# Stepwise changes to a nanobody against a redox disulfide domain protein

The target was the hybrid cluster protein-associated redox disulfide domain protein from Eubacteriales.

Target sequence, possibly a single domain: MLTKEMTVGQVLRQYPQTVQVFLELGMHCLGCPSSTMESLEGAALTHGKKPDELIAKLNKAITTV

Starting nanobody, numbered sequentially along the chain: EVQLLESGGGEVQPGGSLRLSCAASGFTVSDSDMHWYRQAPGKQREWVSTIYDSGTIKYASSVKGRFTISRDNAKNTLYLQMSSLRAEDTAVYYCAKFEFPDDDDAVFIYWGQGTLVTVKP

Structure prediction before any mutation:
Amino acid sequence: MLTKEMTVGQVLRQYPQTVQVFLELGMHCLGCPSSTMESLEGAALTHGKKPDELIAKLNKAITTV
Amino acid sequence: EVQLLESGGGEVQPGGSLRLSCAASGFTVSDSDMHWYRQAPGKQREWVSTIYDSGTIKYASSVKGRFTISRDNAKNTLYLQMSSLRAEDTAVYYCAKFEFPDDDDAVFIYWGQGTLVTVKP
């Protein structure tokens, strides 16, 4: 289960299927430390989204089997 | 300098097969997590498959049972064997390498230029 304190980089490392979610959020610089070091909460707020909404999209991407 | 070069794309009929290759330089494929992604026209890039440095393999549900990821360490090349191809598999396919320059807090993604796969209806 993802927590909003996890970083974008931690999620991408464990779940490469989540790249699409971060691209849809507007994180086009996924290869730079300043974007991947953000917490999920911080990334959501920076892009005008609720943290719970971002986490729900991430969990869906992870569990699509 | 990390470089990824995809090849093997082309046109194929439904039910057909293709093998994609990703020639890597500047790093060792077996020491890295290697990925295939694809992007259909008008859609966002989506994950297809991963082979971790450990050798553990994962597939997206839409391709499981039809696609096989592999690597050849002697040739430093990543492969995607695609079979039972469908129209919805039409996309530009990209290989990707994730780099972790520090611990889990940062990720850099190297993308190839892509190779087009067209499954004709």
């Amino acid at each position: 289960m993802l927590t909003k304190e996890m970083t974008v980089g931690q999620v991408l490392r464990q779940y490469p299927q989540t790249v699409q979610v971060f691209l849809e959020l507007g994180m086009h610089c996924l290869g730079c430390p300043s974007s991947t070091m953000e917490s999920l909460e911080g990334a959501a707020l920076t892009h005008g989204k609720k943290p719970d909404e971002l986490i729900a999209k991430l969990n869906k991407a992870i569990t699509t089997v | 300098e990390v470089q990824l070069l995809e090849s093997g794309g082309g046109e194929v009929q439904p039910g057909g097969s293709l093998r994609l290759s990703c020639a890597a330089s500047g790093f060792t494929v077996s020491d890295s997590d290697m990925h295939w992604y694809r992007q259909a026209p008008g859609k966002q890039r989506e994950w297809v498959s991963t082979i971790y440095d450990s050798g553990t393999i994962k597939y997206a549900s839409s391709v499981k049972g039809r696609f096989t990821i592999s690597r050849d360490n002697a040739k430093n090349t990543l492969y995607l064997q695609m079979s039972s191809l469908r129209a919805e598999d039409t996309a530009v396919y990209y290989c990707a390498k994730f780099e972790f320059p520090d611990d889990d807090d940062a990720v850099f993604i190297y993308w190839g230029q892509g190779t087009l796969v067209t499954v004709k209806p």

All structures and binding outcomes here came from computational prediction, and none was measured experimentally.

## Step 1: F100->Y/D104->I

In the binder's CDR3 loop, F100 rested against target R13, while D104 touched target Q10 and shared a backbone hydrogen bond with it. Changing them to tyrosine and isoleucine was predicted to leave binding about the same, so the starting design remained the baseline.

Y100 still met R13, and I104 lay against target M37. The backbone of binder D105 gained a hydrogen bond to target T7, and binder V107 reached R13. The two changes may each have been neutral, or may have offset one another.

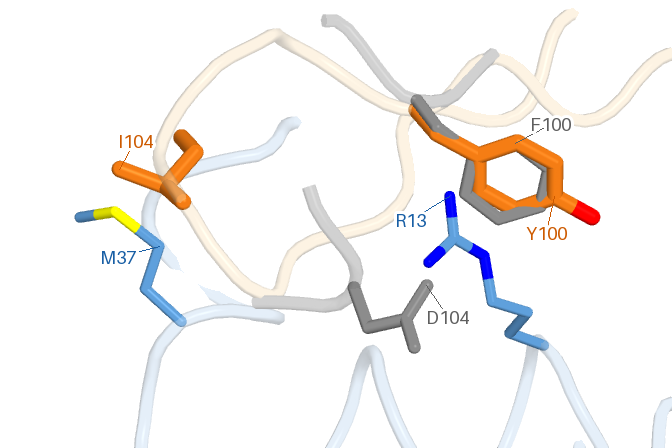
F100->Y/D104->I near target R13 and M37, with the old binder overlaid on the new pose, old side chains in gray, new ones in orange and target residues in blue. Each close-up shows one of several predicted models, with close polar atoms joined by dashes; the description keeps to bonds found in a majority of the models.

## Step 2: I109->D

Aspartate replaced CDR3 residue I109, which had contacted target L30. The change was expected to hurt and was dropped. No reliable binding pose emerged, but a charged group is plausibly a poor partner for leucine, which cannot compensate it for lost water.

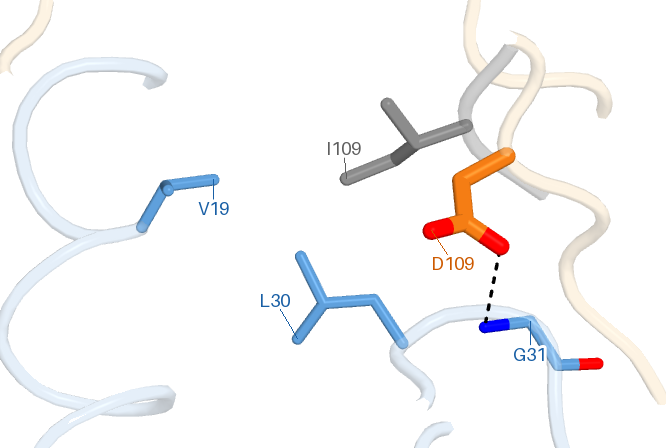
I109->D beside target V19, L30 and G31.

## Step 3: H35->I/D104->Q

H35 in CDR1 sat against target P16, and binder D104 had its backbone bond to target Q10. Substituting isoleucine and glutamine was predicted to impair binding, and neither was kept. The variant could not be placed with confidence, leaving both the cause and the responsible change unclear.

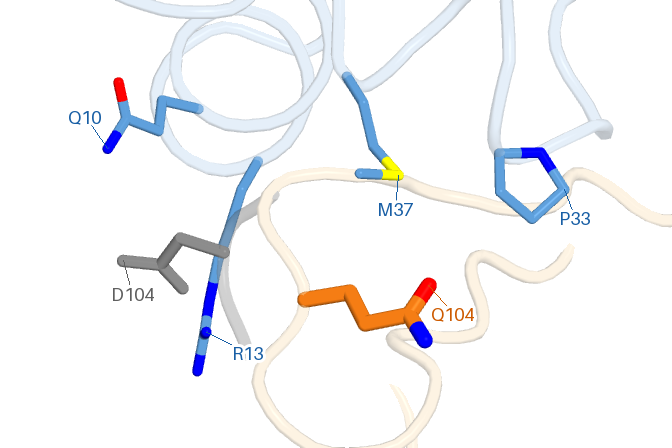
D104->Q with target Q10, R13, P33 and M37, the variant overlaid on the earlier design's pose.

## Step 4: F98->V/A106->Q

This step shrank F98, which touched target L12 and P16, and enlarged A106, which touched target P33 and M37. Together these CDR3 changes were expected to reduce affinity, so the baseline stood.

There was no dependable pose to inspect. Valine may have left a nonpolar gap, or glutamine may have crowded its neighbors.

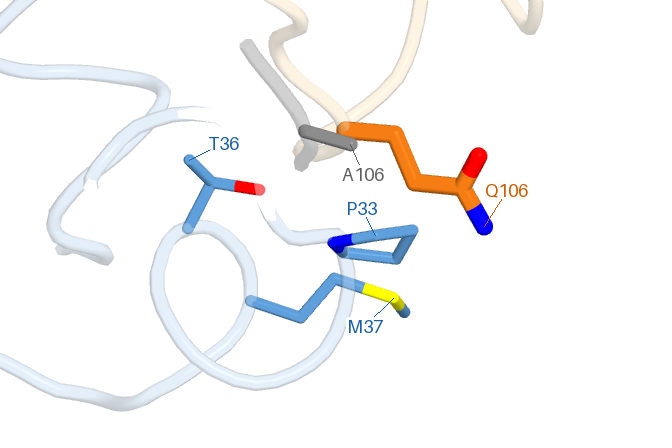
A106->Q alongside target P33, T36 and M37.

## Step 5: Y52->M

Y52 in CDR2, hydrogen-bonded to the backbone of target Q14, became methionine. Predicted binding hardly moved, and tyrosine stayed.

M52 found no consistent partner. Binder T50 lost contact with target P16, while binder I109 picked up target G31. The tyrosine's hydrogen bond apparently contributed little, or was easily compensated.

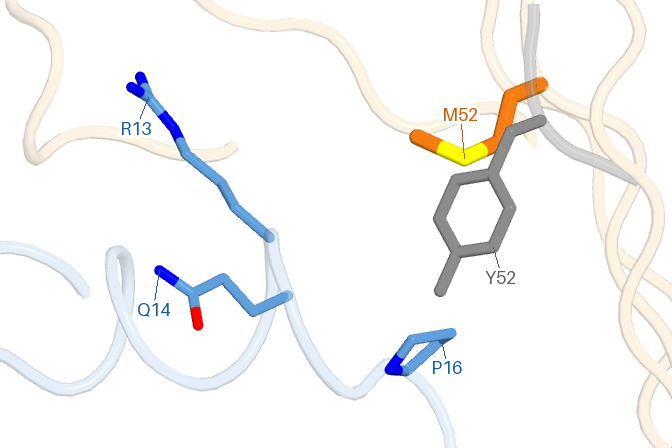
Y52->M near target R13, Q14 and P16.

## Step 6: Y52->R

The same tyrosine, with its bond to target Q14, was next exchanged for arginine. This was predicted to improve binding, and the variant became the baseline.

R52 hydrogen-bonded to the backbones of both R13 and Q14 on the target, and binder D105 gained a backbone bond to target T7. Arginine's long reach and multiple hydrogen-bond donors probably suited carbonyl oxygens exposed near the end of this helical stretch.

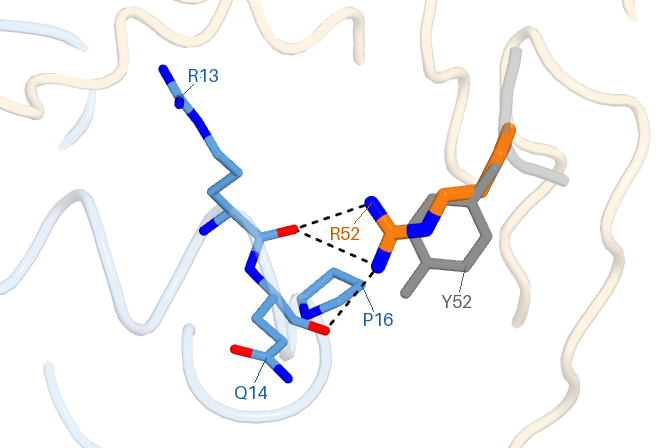
Y52->R with target R13, Q14 and P16.

## Step 7: V107->L

In the new baseline, CDR3 residue V107 lay against target G9 and R13 and bonded through its backbone to target T36. Leucine here was expected neither to help nor to hurt, and was not adopted.

L107 kept the backbone bond, but its side chain met target L12 and T36 instead. Binder F98 lost contact with L12, and binder S61 lost a hydrogen bond to the backbone of target T64. The larger residue seemed to trade some contacts for others.

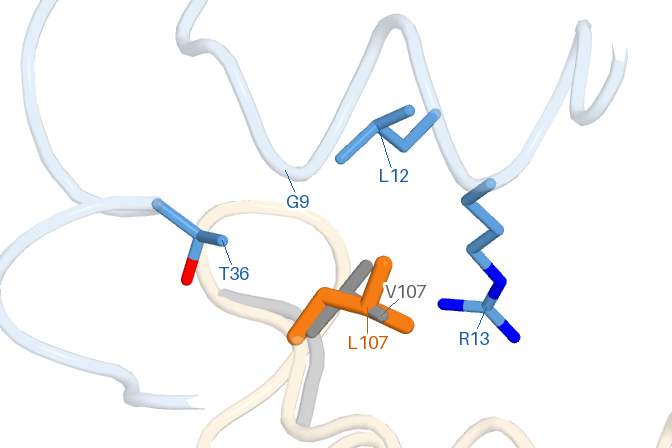
V107->L among target G9, L12, R13 and T36.

## Step 8: F108->T

F108 in CDR3 covered the target loop residues G31 and C32 and the adjacent P33. With threonine in its place, predicted affinity was essentially unchanged, and the baseline kept phenylalanine. T108 only grazed G31 and P33, which suggested that the ring's broader contact was dispensable.

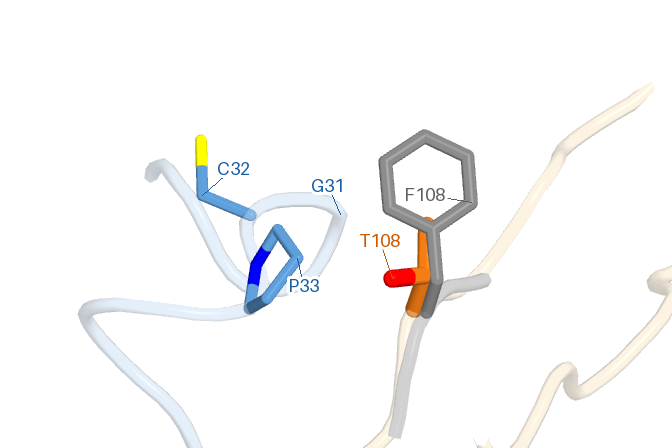
F108->T next to target G31, C32 and P33.

## Step 9: T50->I/F108->L

Isoleucine replaced T50 in CDR2, a neighbor of target P16, while leucine replaced F108 over target G31, C32 and P33. The pair was expected to hurt and was discarded.

I50 made no lasting target contact, L108 reached only P33, and binder F98 came away from P16. Since position 108 had tolerated threonine, a disturbance around P16 seemed the likelier cause, although T50->I was never tested alone.

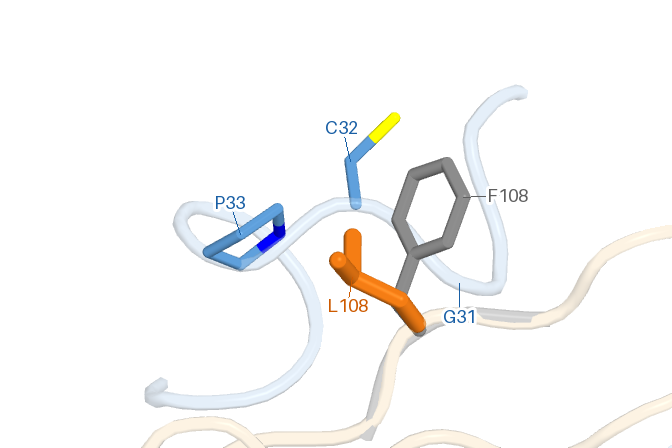
F108->L beside target G31, C32 and P33.

## Step 10: F108->W

The ring of binder F108, spanning target G31 to P33, was enlarged to tryptophan. No clear effect on binding was predicted, so the baseline held.

W108 touched only P33. In the binder's framework, W111 gained contact with target V19, and S61 lost its bond to target T64. With both a small polar residue and a large aromatic tolerated, position 108 appeared permissive.

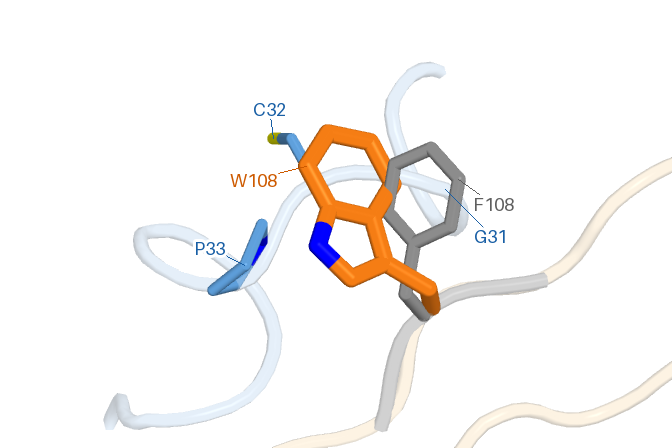
F108->W with target G31, C32 and P33.

## Step 11: F100->Y

Binder F100, lying against target R13, became tyrosine, this time with no accompanying change. The substitution was expected to enhance affinity and joined R52 in the baseline.

Y100 stayed against R13, as suits an aromatic ring beside a positive charge. Binder Q44 and W111 gained contacts with target Q20 and V19, respectively, while the bond from binder S61 to target T64 disappeared. The added hydroxyl showed no hydrogen bond to the target, so local contacts did not explain the gain. In step 1, either D104->I or the absence of R52 might have hidden the benefit.

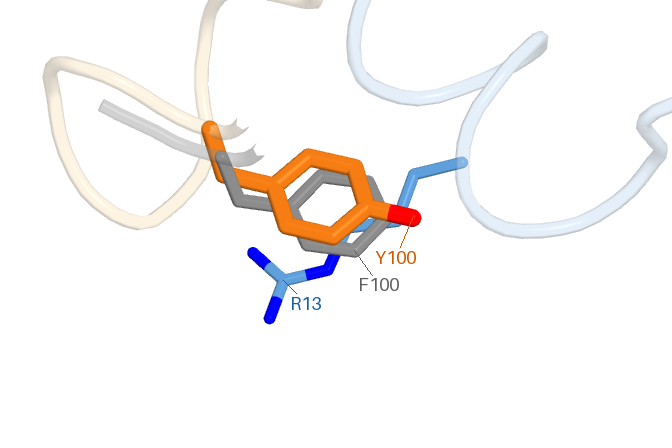
F100->Y beside target R13.

## Step 12: F98->I

Isoleucine took the place of binder F98, which bridged target L12 and P16. This single change was predicted to impair binding severely and was rejected.

No trustworthy pose was obtained. As with valine in step 4, a smaller, branched side chain probably could not fill the space occupied by the flat ring, despite being hydrophobic.

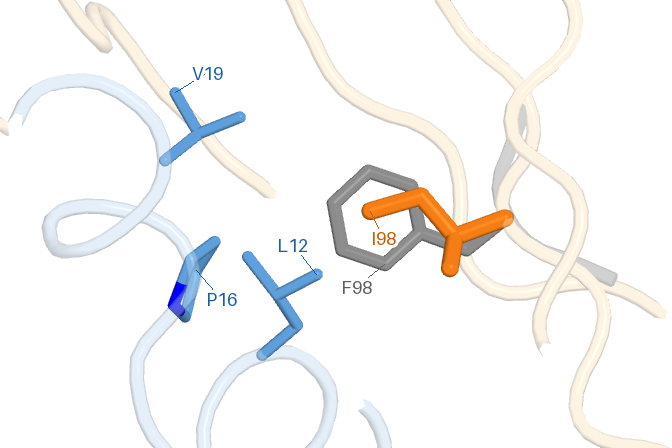
F98->I near target L12, P16 and V19.

## Step 13: D105->L/A106->S

In CDR3, D105 touched target T7, bonded to it through the backbone and also hydrogen-bonded to target Q10. Its neighbor A106 contacted target M37. Leucine and serine at these positions were expected to help, and both were carried forward.

L105 preserved the T7 bond, nestled against T7, Q10 and M37, and formed a backbone-to-backbone bond with Q10. S106 met target P33, T36 and M37 and made a backbone hydrogen bond to target R13. That arginine also gained a backbone bond from binder P101 and a salt bridge with binder D103. Added nonpolar contact may have seated the loop more closely around R13, though neither change could be credited separately.

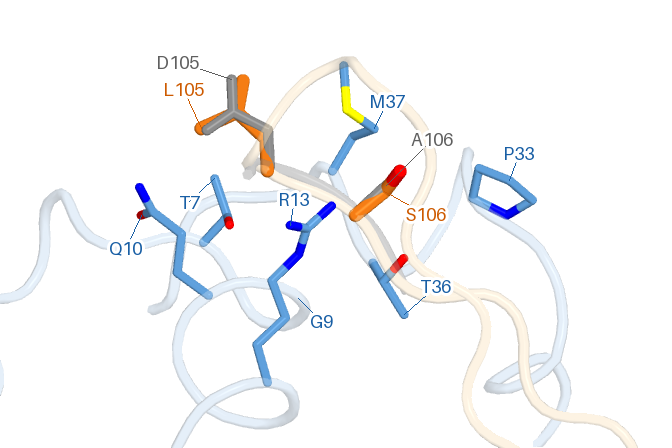
D105->L/A106->S amid target T7, G9, Q10, R13, P33, T36 and M37.

## Step 14: R52->H/D103->T

Binder R52 bonded to the backbones of target R13 and Q14, and binder D103 formed a salt bridge with R13. Introducing histidine and threonine was expected to reduce affinity, so the baseline was retained.

H52 had no stable contact, while T103 made a backbone bond to R13. Binder D102 gained both a salt bridge and a backbone bond to R13, but binder P101 lost its bond and D104 its salt bridge to that residue. Binder L105 also lost its packing against target T7. Histidine's shorter reach, the rearranged loop or both could have been responsible.

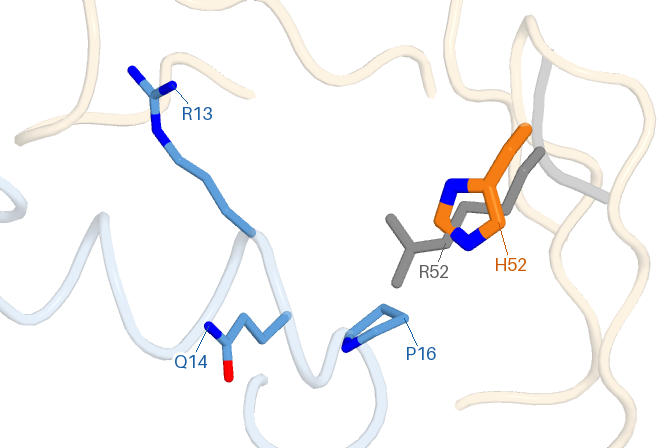
R52->H near target R13, Q14 and P16.

## Step 15: D104->G

Glycine removed the side chain of binder D104, which had been salt-bridged to target R13. Binding was predicted to stay about level, and aspartate was kept.

G104 merely brushed target Q10, and binder W111 lost contact with target V19. The salt bridge may have been redundant, with binder D103 available to pair with the same arginine.

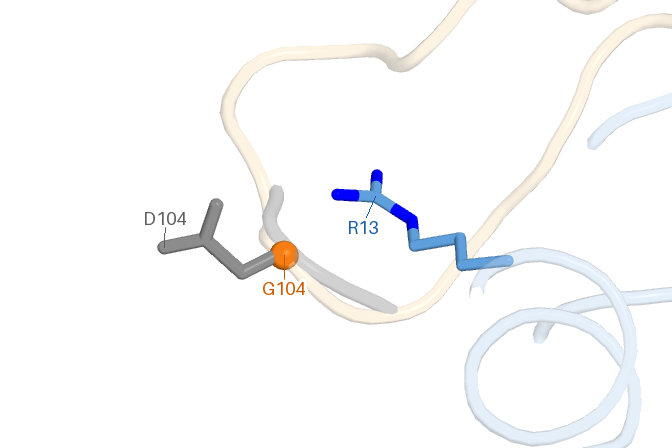
D104->G beside target R13.

## Step 16: R52->W/L105->G

Tryptophan replaced binder R52, the partner of the target backbone at R13 and Q14, and glycine replaced binder L105, which lay across target T7, Q10 and M37. The combination was expected to reduce affinity sharply and was set aside.

W52 retained only the R13 bond and, along with binder T50, contacted target P16. G105 kept the backbone bonds to T7 and Q10 but none of leucine's packing. Binder P101 and S106 lost their hydrogen bonds to R13, and D104 lost its salt bridge. Flexible glycine may have loosened CDR3, although its effect could not be separated from the loss of arginine.

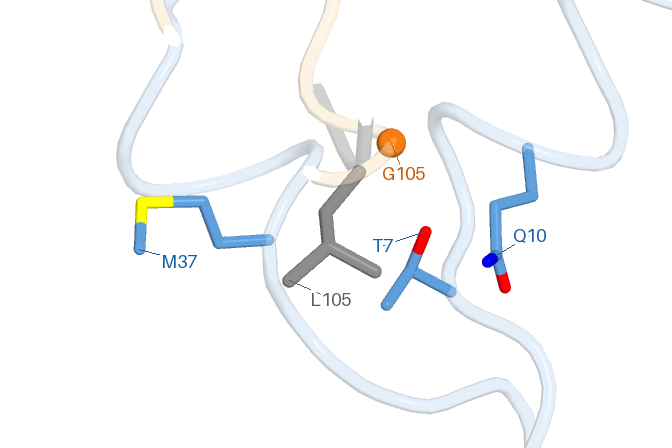
L105->G with target T7, Q10 and M37.

## The design with Y52->R/F100->Y/D105->L/A106->S

The best design was the baseline reached in step 13. Together, its changes were predicted to improve binding greatly over the start, with moderate confidence in the modelled interface.

Final sequence: EVQLLESGGGEVQPGGSLRLSCAASGFTVSDSDMHWYRQAPGKQREWVSTIRDSGTIKYASSVKGRFTISRDNAKNTLYLQMSSLRAEDTAVYYCAKFEYPDDDLSVFIYWGQGTLVTVKP

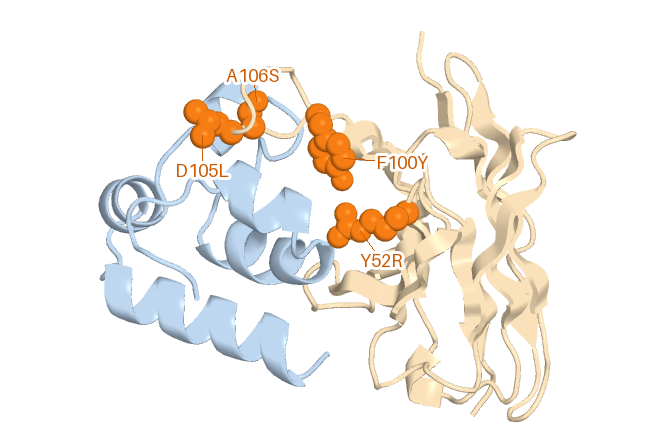
The whole final complex, with the target in pale blue, the binder in pale orange and side chains that differ from the start as orange spheres.

## What the predictions favored

The predictions favored a binder that surrounded target R13 and covered the nonpolar surface at target L12 and P16. Single changes gave the clearest support: arginine at binder position 52 to reach the target backbone, phenylalanine at 98 to span L12 and P16, and tyrosine at 100 beside R13. Leucine at 105 and serine at 106 were favored as a pair near target M37, and hydrophobic isoleucine was preferred to aspartate at 109. Framework residues Y37 and W47 also contacted P16 but were never varied.

Binder positions 104, 107 and 108 each tolerated a single change without a clear gain. The predictions argued against a smaller, branched side chain at 98 and a negative charge at 109. Less certainly, because they were tried only in pairs, they also disfavored isoleucine at 35 or 50, histidine or tryptophan at 52, and glycine at 105.